Student: The target is an acyl-CoA thioesterase from Sphingomonas, with this sequence: MSLDNLSRRASNRPAVRERRLERIMARNQFWMTERIRVRFTEVDRQSIVQNGAYFTYFSVALNEYFRALPFDRDGENPGAGFHVVSAEIQYRAPLRFDELFDIGARISRVGRSSFTMAYEIFRADGEDAIITGSQVWVNTDQTTRKATPLPDSFRDRVAAAEKQNVEFA

The starting minibinder is: MDEVYDFIEEHKSVFDELIAEFREHSPNFTVSVSIDEDGFIVVEVRSDDGRRVVVRYDYALGKFDIYTEED

The predicted pose of the binder on its target:
Amino acid sequence: MSLDNLSRRASNRPAVRERRLERIMARNQFWMTERIRVRFTEVDRQSIVQNGAYFTYFSVALNEYFRALPFDRDGENPGAGFHVVSAEIQYRAPLRFDELFDIGARISRVGRSSFTMAYEIFRADGEDAIITGSQVWVNTDQTTRKATPLPDSFRDRVAAAEKQNVEFA
Amino acid sequence: MDEVYDFIEEHKSVFDELIAEFREHSPNFTVSVSIDEDGFIVVEVRSDDGRRVVVRYDYALGKFDIYTEED
Repeated sequence: MSLDNLSRRASNRPAVRERRLERIMARNQFWMTERIRVRFTEVDRQSIVQNGAYFTYFSVALNEYFRALPFDRDGENPGAGFHVVSAEIQYRAPLRFDELFDIGARISRVGRSSFTMAYEIFRADGEDAIITGSQVWVNTDQTTRKATPLPDSFRDRVAAAEKQNVEFA
Repeated sequence: MDEVYDFIEEHKSVFDELIAEFREHSPNFTVSVSIDEDGFIVVEVRSDDGRRVVVRYDYALGKFDIYTEED
């Protein structure tokens, strides 16, 4: 079913957004990491984590990141206005069933209305990032659905937490 | 603006199929999902050996359009 929706076209492809490479960070440069165990439902028949399942791991790390770094003292859902406009994942080595791993999350860039999450996955006993990812998030007004500036409180808290590891544009 | 996140969650199995061919040929590959200038979801899979597949989701037909090229 899923591939029945594919059609093959000439090599004149649609425009693809230019990507900015995220700097790979050492494990100890992440102030926020989350330890996860690969579960049976996340793997394929070879007991390797399904490629799409890594986006769920990013969501777990994202939730824990903002749990540790709240930016709106009156809000209970700091991400209600945030929407992903692009996502990227690089696979270097797979995770397997029952393996323990750490995922680090950071904000690598803050623009006027957007910020970039960057993720790195490390085996529990490893120092090399085996999977990396990034997502560009945009703050939007829920009524108009237009991009709206990030609050100064958000920018201030990110600067304090990430220090020199974040770029402000 | 949720479209990218919702797309990824809804179509995880499609990502597995698109990526399977790249995994066989390269230990390193990148998947990017974004919205193009016309507002359609575009997925790019690129391996470190220069192979690239670009897939666009056609909302009108409910199908993926595949574009392949080599660098």

Tutor: All the structures and binding changes we discuss are computer predictions, not laboratory measurements.

Student: The first step is Glu17Asn. Glu17, in the binder's second helix, rests against the target's Leu3. What happens?

Tutor: Predicted affinity stays about the same, so the starting design remains the current lead. The shorter Asn17 has no lasting contact with the target, which suggests that touching Leu3 from here is worth little.

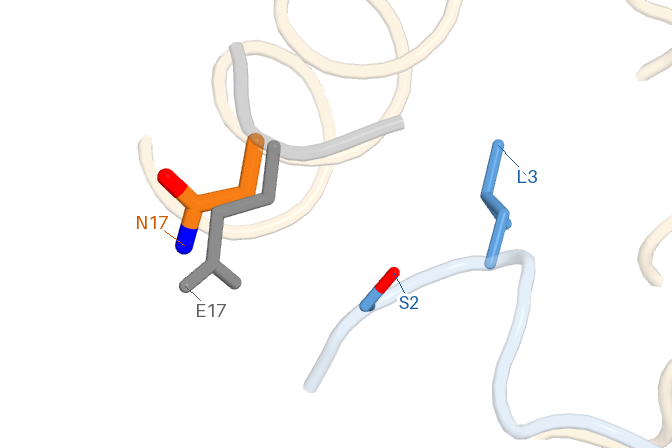
Glu17Asn near the target's Ser2 and Leu3, with the old side chain in gray, the new one in orange and target residues in blue. Here and below, any dashes link polar atoms that lie close in one sampled model; some don't hold up in repeat predictions, and the text doesn't count them.

Student: Next is Arg46Gln, on the binder's second strand, where the arginine makes no regular contact with the target.

Tutor: No real change in binding is expected, and the mutation is dropped. Gln46 also stays clear of the target, so removing the positive charge costs no interaction in this design.

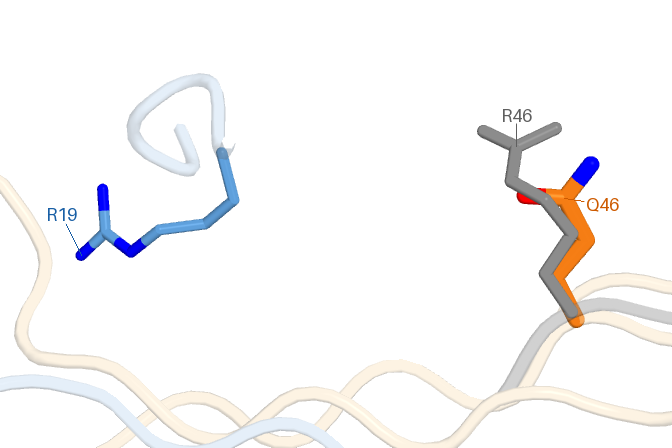
Arg46Gln, shown with the target's Arg19.

Student: What about Asp36Arg? Asp36, on the binder's first strand, just grazes the target's Pro14 and Ala15.

Tutor: The variant is predicted to bind about as well as the current lead, which stays. Arg36 only brushes Pro14, while the binder's Ser32 picks up packing against the target's Glu88. The reversed charge finds no partner, which may be why it matters so little.

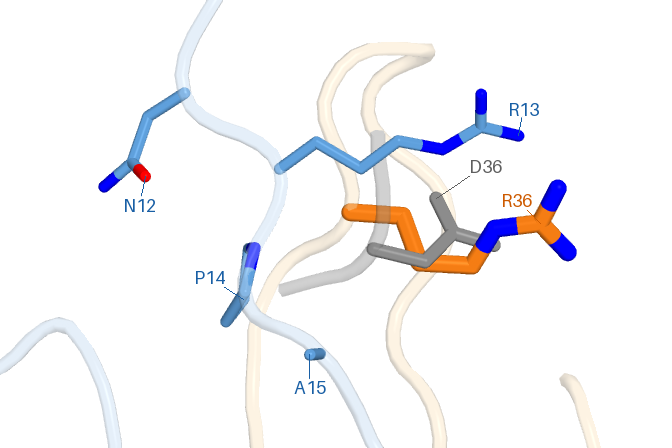
Asp36Arg beside the target's Asn12, Arg13, Pro14 and Ala15.

Student: On the binder's fourth strand, Asp65 hydrogen-bonds to the target's Ser7 and both packs against and forms a salt bridge with its Arg9. How does Asp65Ser fare?

Tutor: It leaves predicted affinity essentially unchanged and is not kept. Ser65 still lies against Arg9, but the hydrogen bond and salt bridge are gone. Elsewhere, the binder's Val14 gains contact with the target's Met1, and its Arg56 leaves the target's Pro14. A salt bridge to a loop may add little when water can satisfy the charges instead.

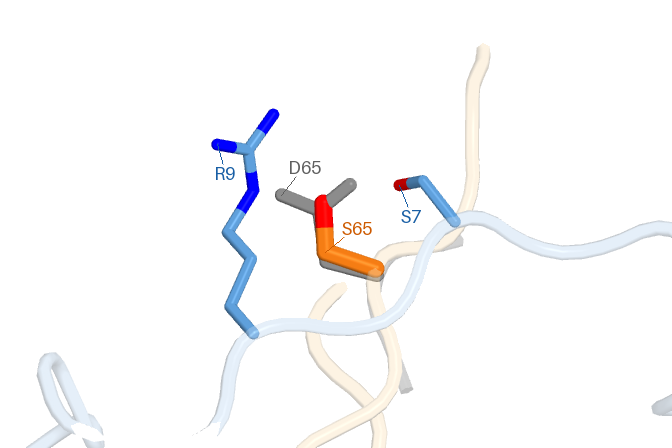
Asp65Ser with the target's Ser7 and Arg9.

Student: Now Phe29Trp with Arg52Lys. Phe29, on the binder's first strand, packs against the target's Tyr91 and shares a backbone hydrogen bond with it. Arg52, on the third strand, sits near the target's similarly charged Arg13.

Tutor: This pair is expected to reduce affinity, so we discard it. The binder can no longer be placed with confidence, leaving no new contacts to read. Lysine keeps the positive charge, whereas tryptophan adds bulk where the binder's and target's strands meet. Crowding is plausible, but neither mutation is tried alone.

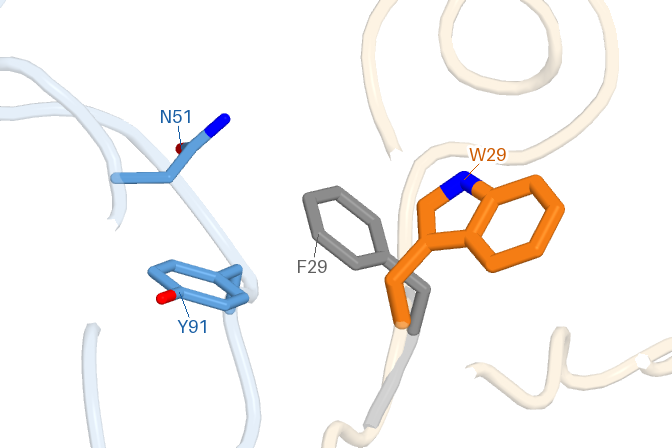
Phe29Trp with the target's Asn51 and Tyr91.

Student: Then Asp2Asn with Arg23Lys. Asp2, in the binder's first helix, lies against the target's His83 and hydrogen-bonds to it. Arg23, in the second helix, hydrogen-bonds to the target's Asn51.

Tutor: Predicted binding holds level, and the current lead stands. Asn2 packs on His83 and Val84 and bonds to the Val84 backbone, while Lys23 hardly reaches Asn51. Either these polar contacts are minor or the gains and losses cancel.

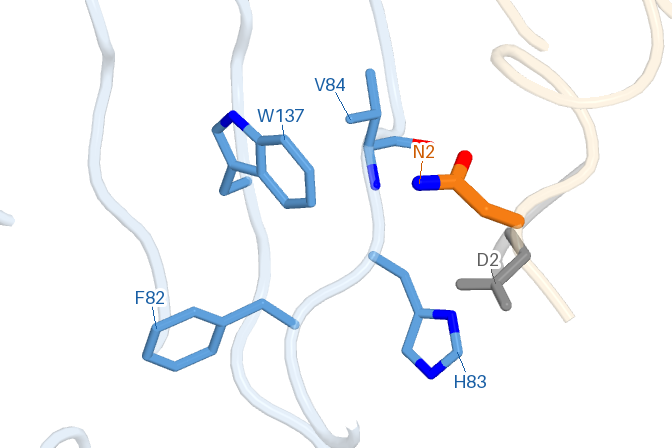
Asp2Asn among the target's Phe82, His83, Val84 and Trp137.

Student: What of Val14Thr with Val33Lys? The binder's Val14, in the second helix, has no steady partner on the target. Val33, on the first strand, pairs through its backbone with the target's Ala87.

Tutor: The variant is predicted to bind far worse and is set aside. No reliable arrangement of the complex emerges. I suspect Lys33, which would put a charge near the target's nonpolar Phe55, Ala87 and Ile89, where shedding water is costly. Thr14 could also unsettle the helix, and this step cannot separate the effects.

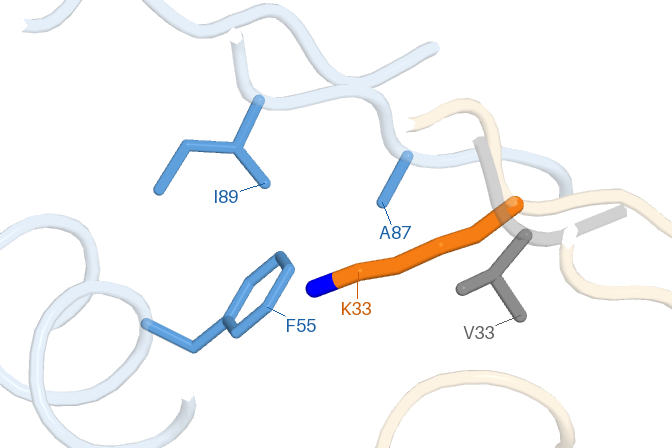
Val33Lys, overlaid on the earlier design's pose, with the target's Phe55, Ala87 and Ile89.

Student: The next step is Glu17Ala, at the binder residue that leans on the target's Leu3.

Tutor: Affinity is expected to stay much as it is, so Glu17 remains. Ala17 loses touch with the target, and the binder's Asp2 gains packing on the target's Val84. As with asparagine, the Leu3 contact looks dispensable.

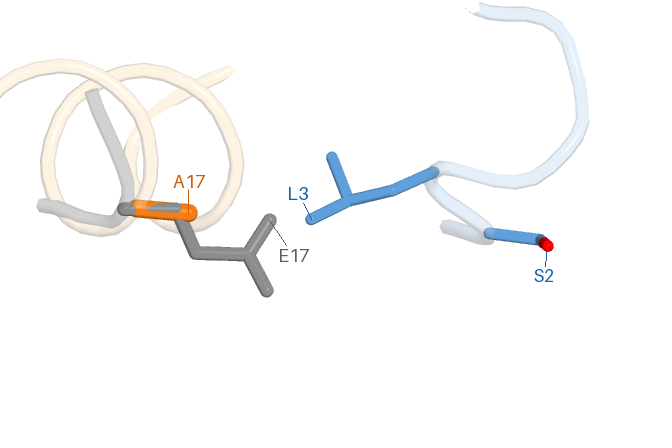
Glu17Ala near the target's Ser2 and Leu3.

Student: And its neighbor, with Asp16Met? Asp16 packs on the target's Gln50 and hydrogen-bonds to the backbone of Asn51 and Gly52.

Tutor: Here the prediction is for worse binding, and Asp16 stays. The variant has no trustworthy bound position, so the reason has to be inferred. Asn51 and Gly52 begin a target helix, where backbone NH groups typically lack partners. A short, negatively charged side chain suits such a spot, and methionine is a poor substitute for accepting those bonds.

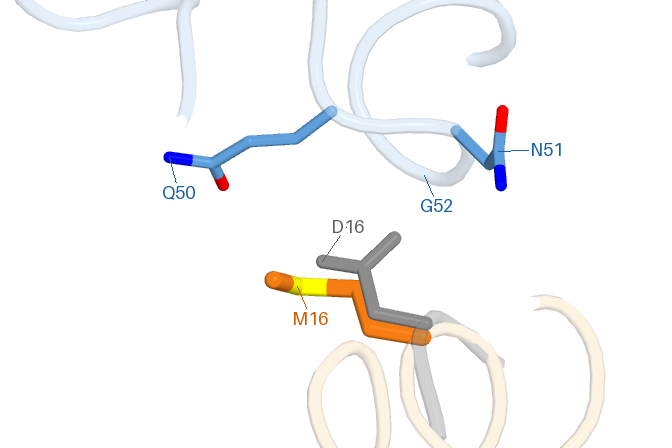
Asp16Met with the target's Gln50, Asn51 and Gly52.

Student: Glu17Lys reverses the charge of the binder residue touching the target's Leu3. What does that do?

Tutor: The modelled affinity hardly moves, and the mutation is not carried forward. Lys17 packs on the target's Met1 instead. The target's N-terminal end seems indifferent to the charge here.

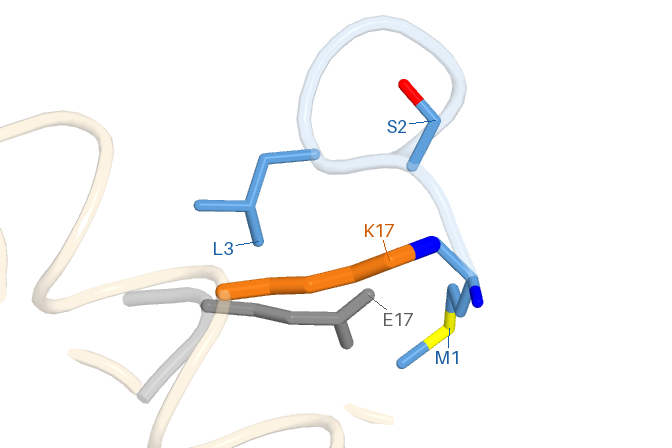
Glu17Lys beside the target's Met1, Ser2 and Leu3.

Student: Next, Glu9Asp with Glu17Asp. Glu9, in the binder's first helix, skims the target's Thr56, and Glu17 still rests on Leu3.

Tutor: These are predicted to bind neither better nor worse, so the current lead is unchanged. Asp9 makes no stable contact, and Asp17 only grazes the target's Met1. The shorter acids apparently give up nothing important.

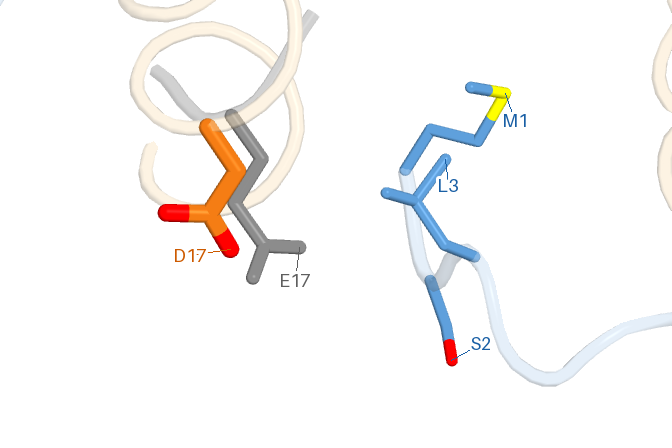
Glu17Asp beside the target's Met1, Ser2 and Leu3.

Student: Now Asn28Ser with Phe29Val. Asn28, in the loop before the binder's first strand, lightly touches the target's Tyr91 and Arg92. Phe29 has its packing and backbone bond with Tyr91.

Tutor: Together they are expected to enhance affinity, and this variant becomes the current lead. Ser28 hydrogen-bonds to the target's Gln90. Val29 keeps the backbone bond but no longer packs on Tyr91, which the binder's Arg23 now does. Valine favors strands, and a smaller residue may let the chains settle together, consistent with the earlier tryptophan result. The serine's new bond could equally be responsible, so the credit belongs to the pair.

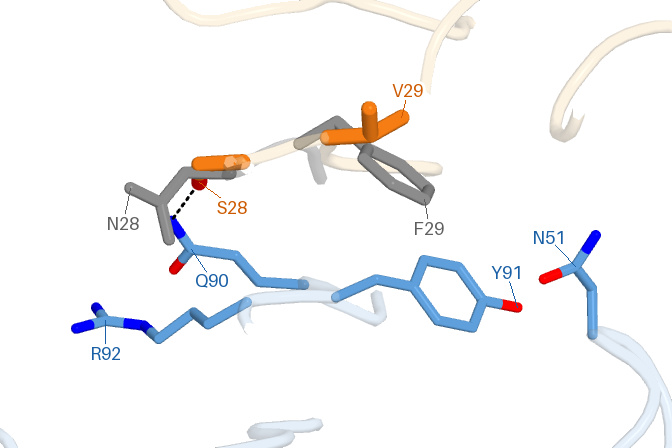
Phe29Val and Asn28Ser with the target's Asn51, Gln90, Tyr91 and Arg92.

Student: On that design, what about Arg23Ile with Val29Thr? Arg23 hydrogen-bonds to the target's Asn51 and lies against Tyr91, and Val29 pairs with the Tyr91 backbone.

Tutor: Binding is predicted to be comparable, and neither is adopted. Ile23 keeps the Tyr91 packing without the Asn51 bond, and Thr29 preserves the backbone pairing. Threonine is branched like valine and similar in size, so shape may matter more than polarity at position 29.

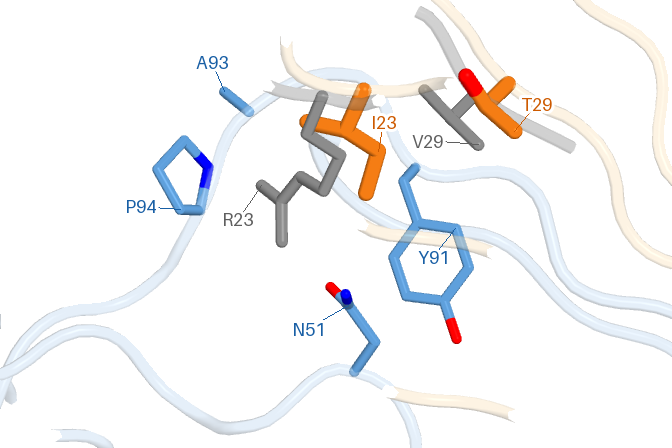
Arg23Ile and Val29Thr with the target's Asn51, Tyr91, Ala93 and Pro94.

Student: Glu69, in the binder's tail, forms a salt bridge with the target's Arg13 in the current lead. What does Glu69Ala do?

Tutor: It makes no appreciable difference to predicted affinity, and Glu69 stays. Ala69 is out of contact with the target. As at position 65, a salt bridge to this loop region seems expendable.

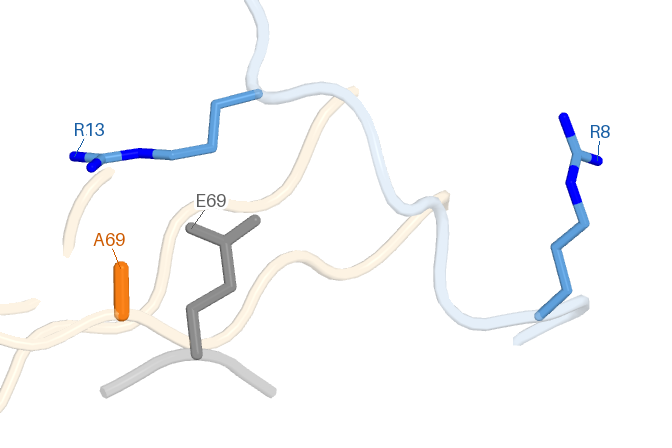
Glu69Ala with the target's Arg8 and Arg13.

Student: Then Asp2Glu with Asp65Ser. In the current lead, Asp2 packs on the target's Val84 and bonds to its backbone, while Asp65 has no persistent contact.

Tutor: Expected affinity is about even, so we keep the current lead. Glu2 merely brushes the target's His83 and Val84, and Ser65 brushes Ser7. The aspartates' contacts already vary between designs without being mutated, which suggests that neither is an anchor.

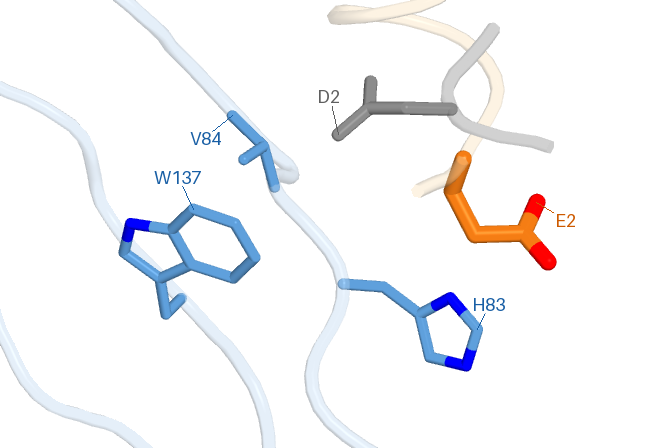
Asp2Glu with the target's His83, Val84 and Trp137.

Student: What about Val33Phe? The binder's Val33 meets the target through its backbone bond with Ala87.

Tutor: This one is predicted to bind better and takes over as the current lead. Phe33 keeps the backbone bond and adds packing against the target's Phe55 and Ala87, although the binder's Ser34 loses contact with the target's Ser86. The ring probably covers nonpolar surface that valine cannot reach. That also fits the much poorer prediction for the variant with lysine here.

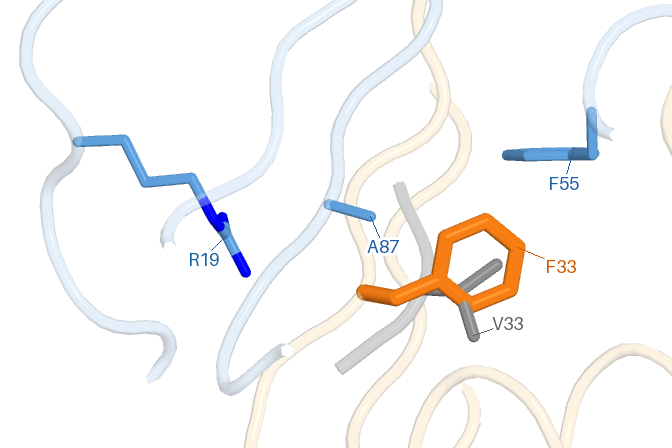
Val33Phe with the target's Arg19, Phe55 and Ala87.

Student: Next is Leu18Glu with Val54Ala. Leu18, in the binder's second helix, has no steady target contact. Val54, on the third strand, packs against the target's Val16.

Tutor: A reduction in affinity is expected, and both are rejected. Neither new residue holds a contact with the target. The binder's Asp16 loses its bond to the Gly52 backbone and its Arg56 comes off Pro14, while its Lys12 and Ser28 gain packing on the target's Gly52 and Arg92, respectively. Losing hydrophobic bulk may weaken the Val16 patch or the binder's own core, but we cannot tell which mutation matters.

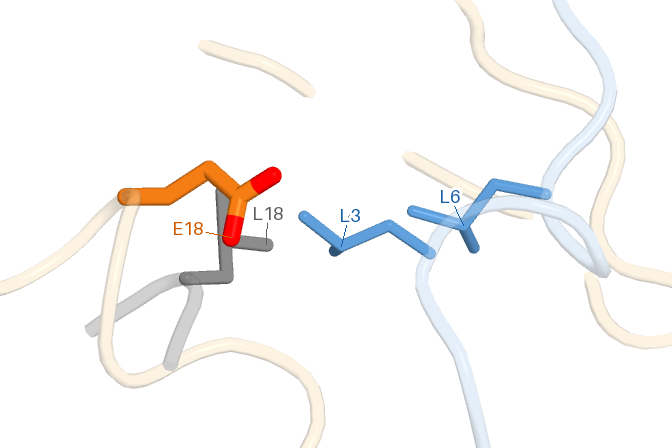
Leu18Glu near the target's Leu3 and Leu6.

Student: And Phe15Tyr? Phe15 sits in the binder's second helix with no consistent target contact.

Tutor: The added hydroxyl is expected to enhance affinity, making this the current lead. Tyr15 packs on the target's Asn51 and hydrogen-bonds to Tyr91, probably the source of the gain, since the ring is retained and now has a polar partner. The binder's first helix shifts its contacts too: Met1 meets the target's Val84, Val4 meets Phe55 and Ile8 meets Gly52, while Asp2 and Val4 leave Val84. Asp16 loses its Gly52 bond, so that bond is apparently not essential.

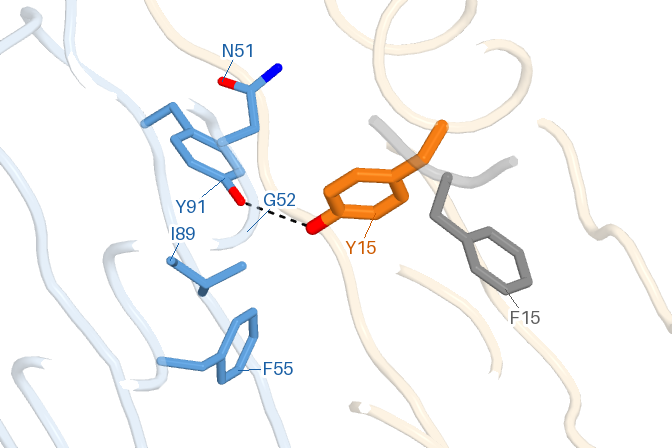
Phe15Tyr with the target's Asn51, Gly52, Phe55, Ile89 and Tyr91.

Student: Which design comes out best overall?

Tutor: That one, carrying Phe15Tyr, Asn28Ser, Phe29Val and Val33Phe. It is predicted to bind far better than the start, with a confidently modelled interface. Its sequence is: MDEVYDFIEEHKSVYDELIAEFREHSPSVTVSFSIDEDGFIVVEVRSDDGRRVVVRYDYALGKFDIYTEED

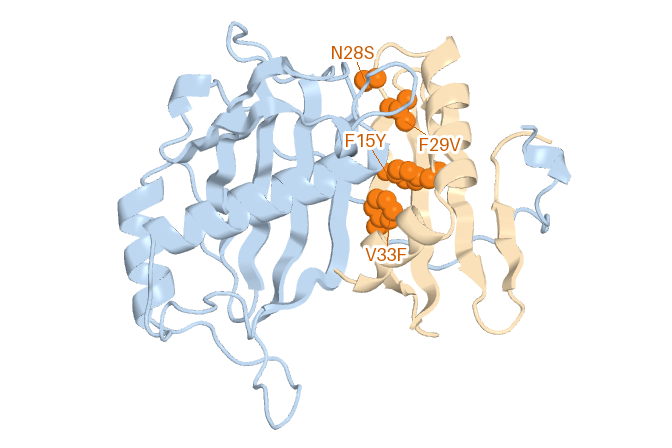
The whole final complex, with the target in pale blue, the binder in pale orange and side chains that differ from the start as orange spheres.

Student: So what does this target want from a binder?

Tutor: The predictions favor a strand that pairs with the target's own, joining the backbones of binder residues 29, 31 and 33 to Tyr91, Ile89 and Ala87. On that strand they favor an aromatic ring at 33 to cover the target's Phe55 and Ala87, and a compact, branched residue at 29 together with a serine at 28 that bonds to Gln90. From the second helix, they favor tyrosine at 15, bonding to Tyr91, and aspartate at 16, bonding to Asn51.

Methionine at 16 is best avoided. Lysine at 33, tryptophan at 29 and loss of hydrophobic bulk at 18 and 54 also look unfavorable, though each appears only alongside another mutation. Position 17 tolerates every replacement tried, and the salt bridges from binder residues 65 and 69 to the target's Arg9 and Arg13 add little to predicted affinity.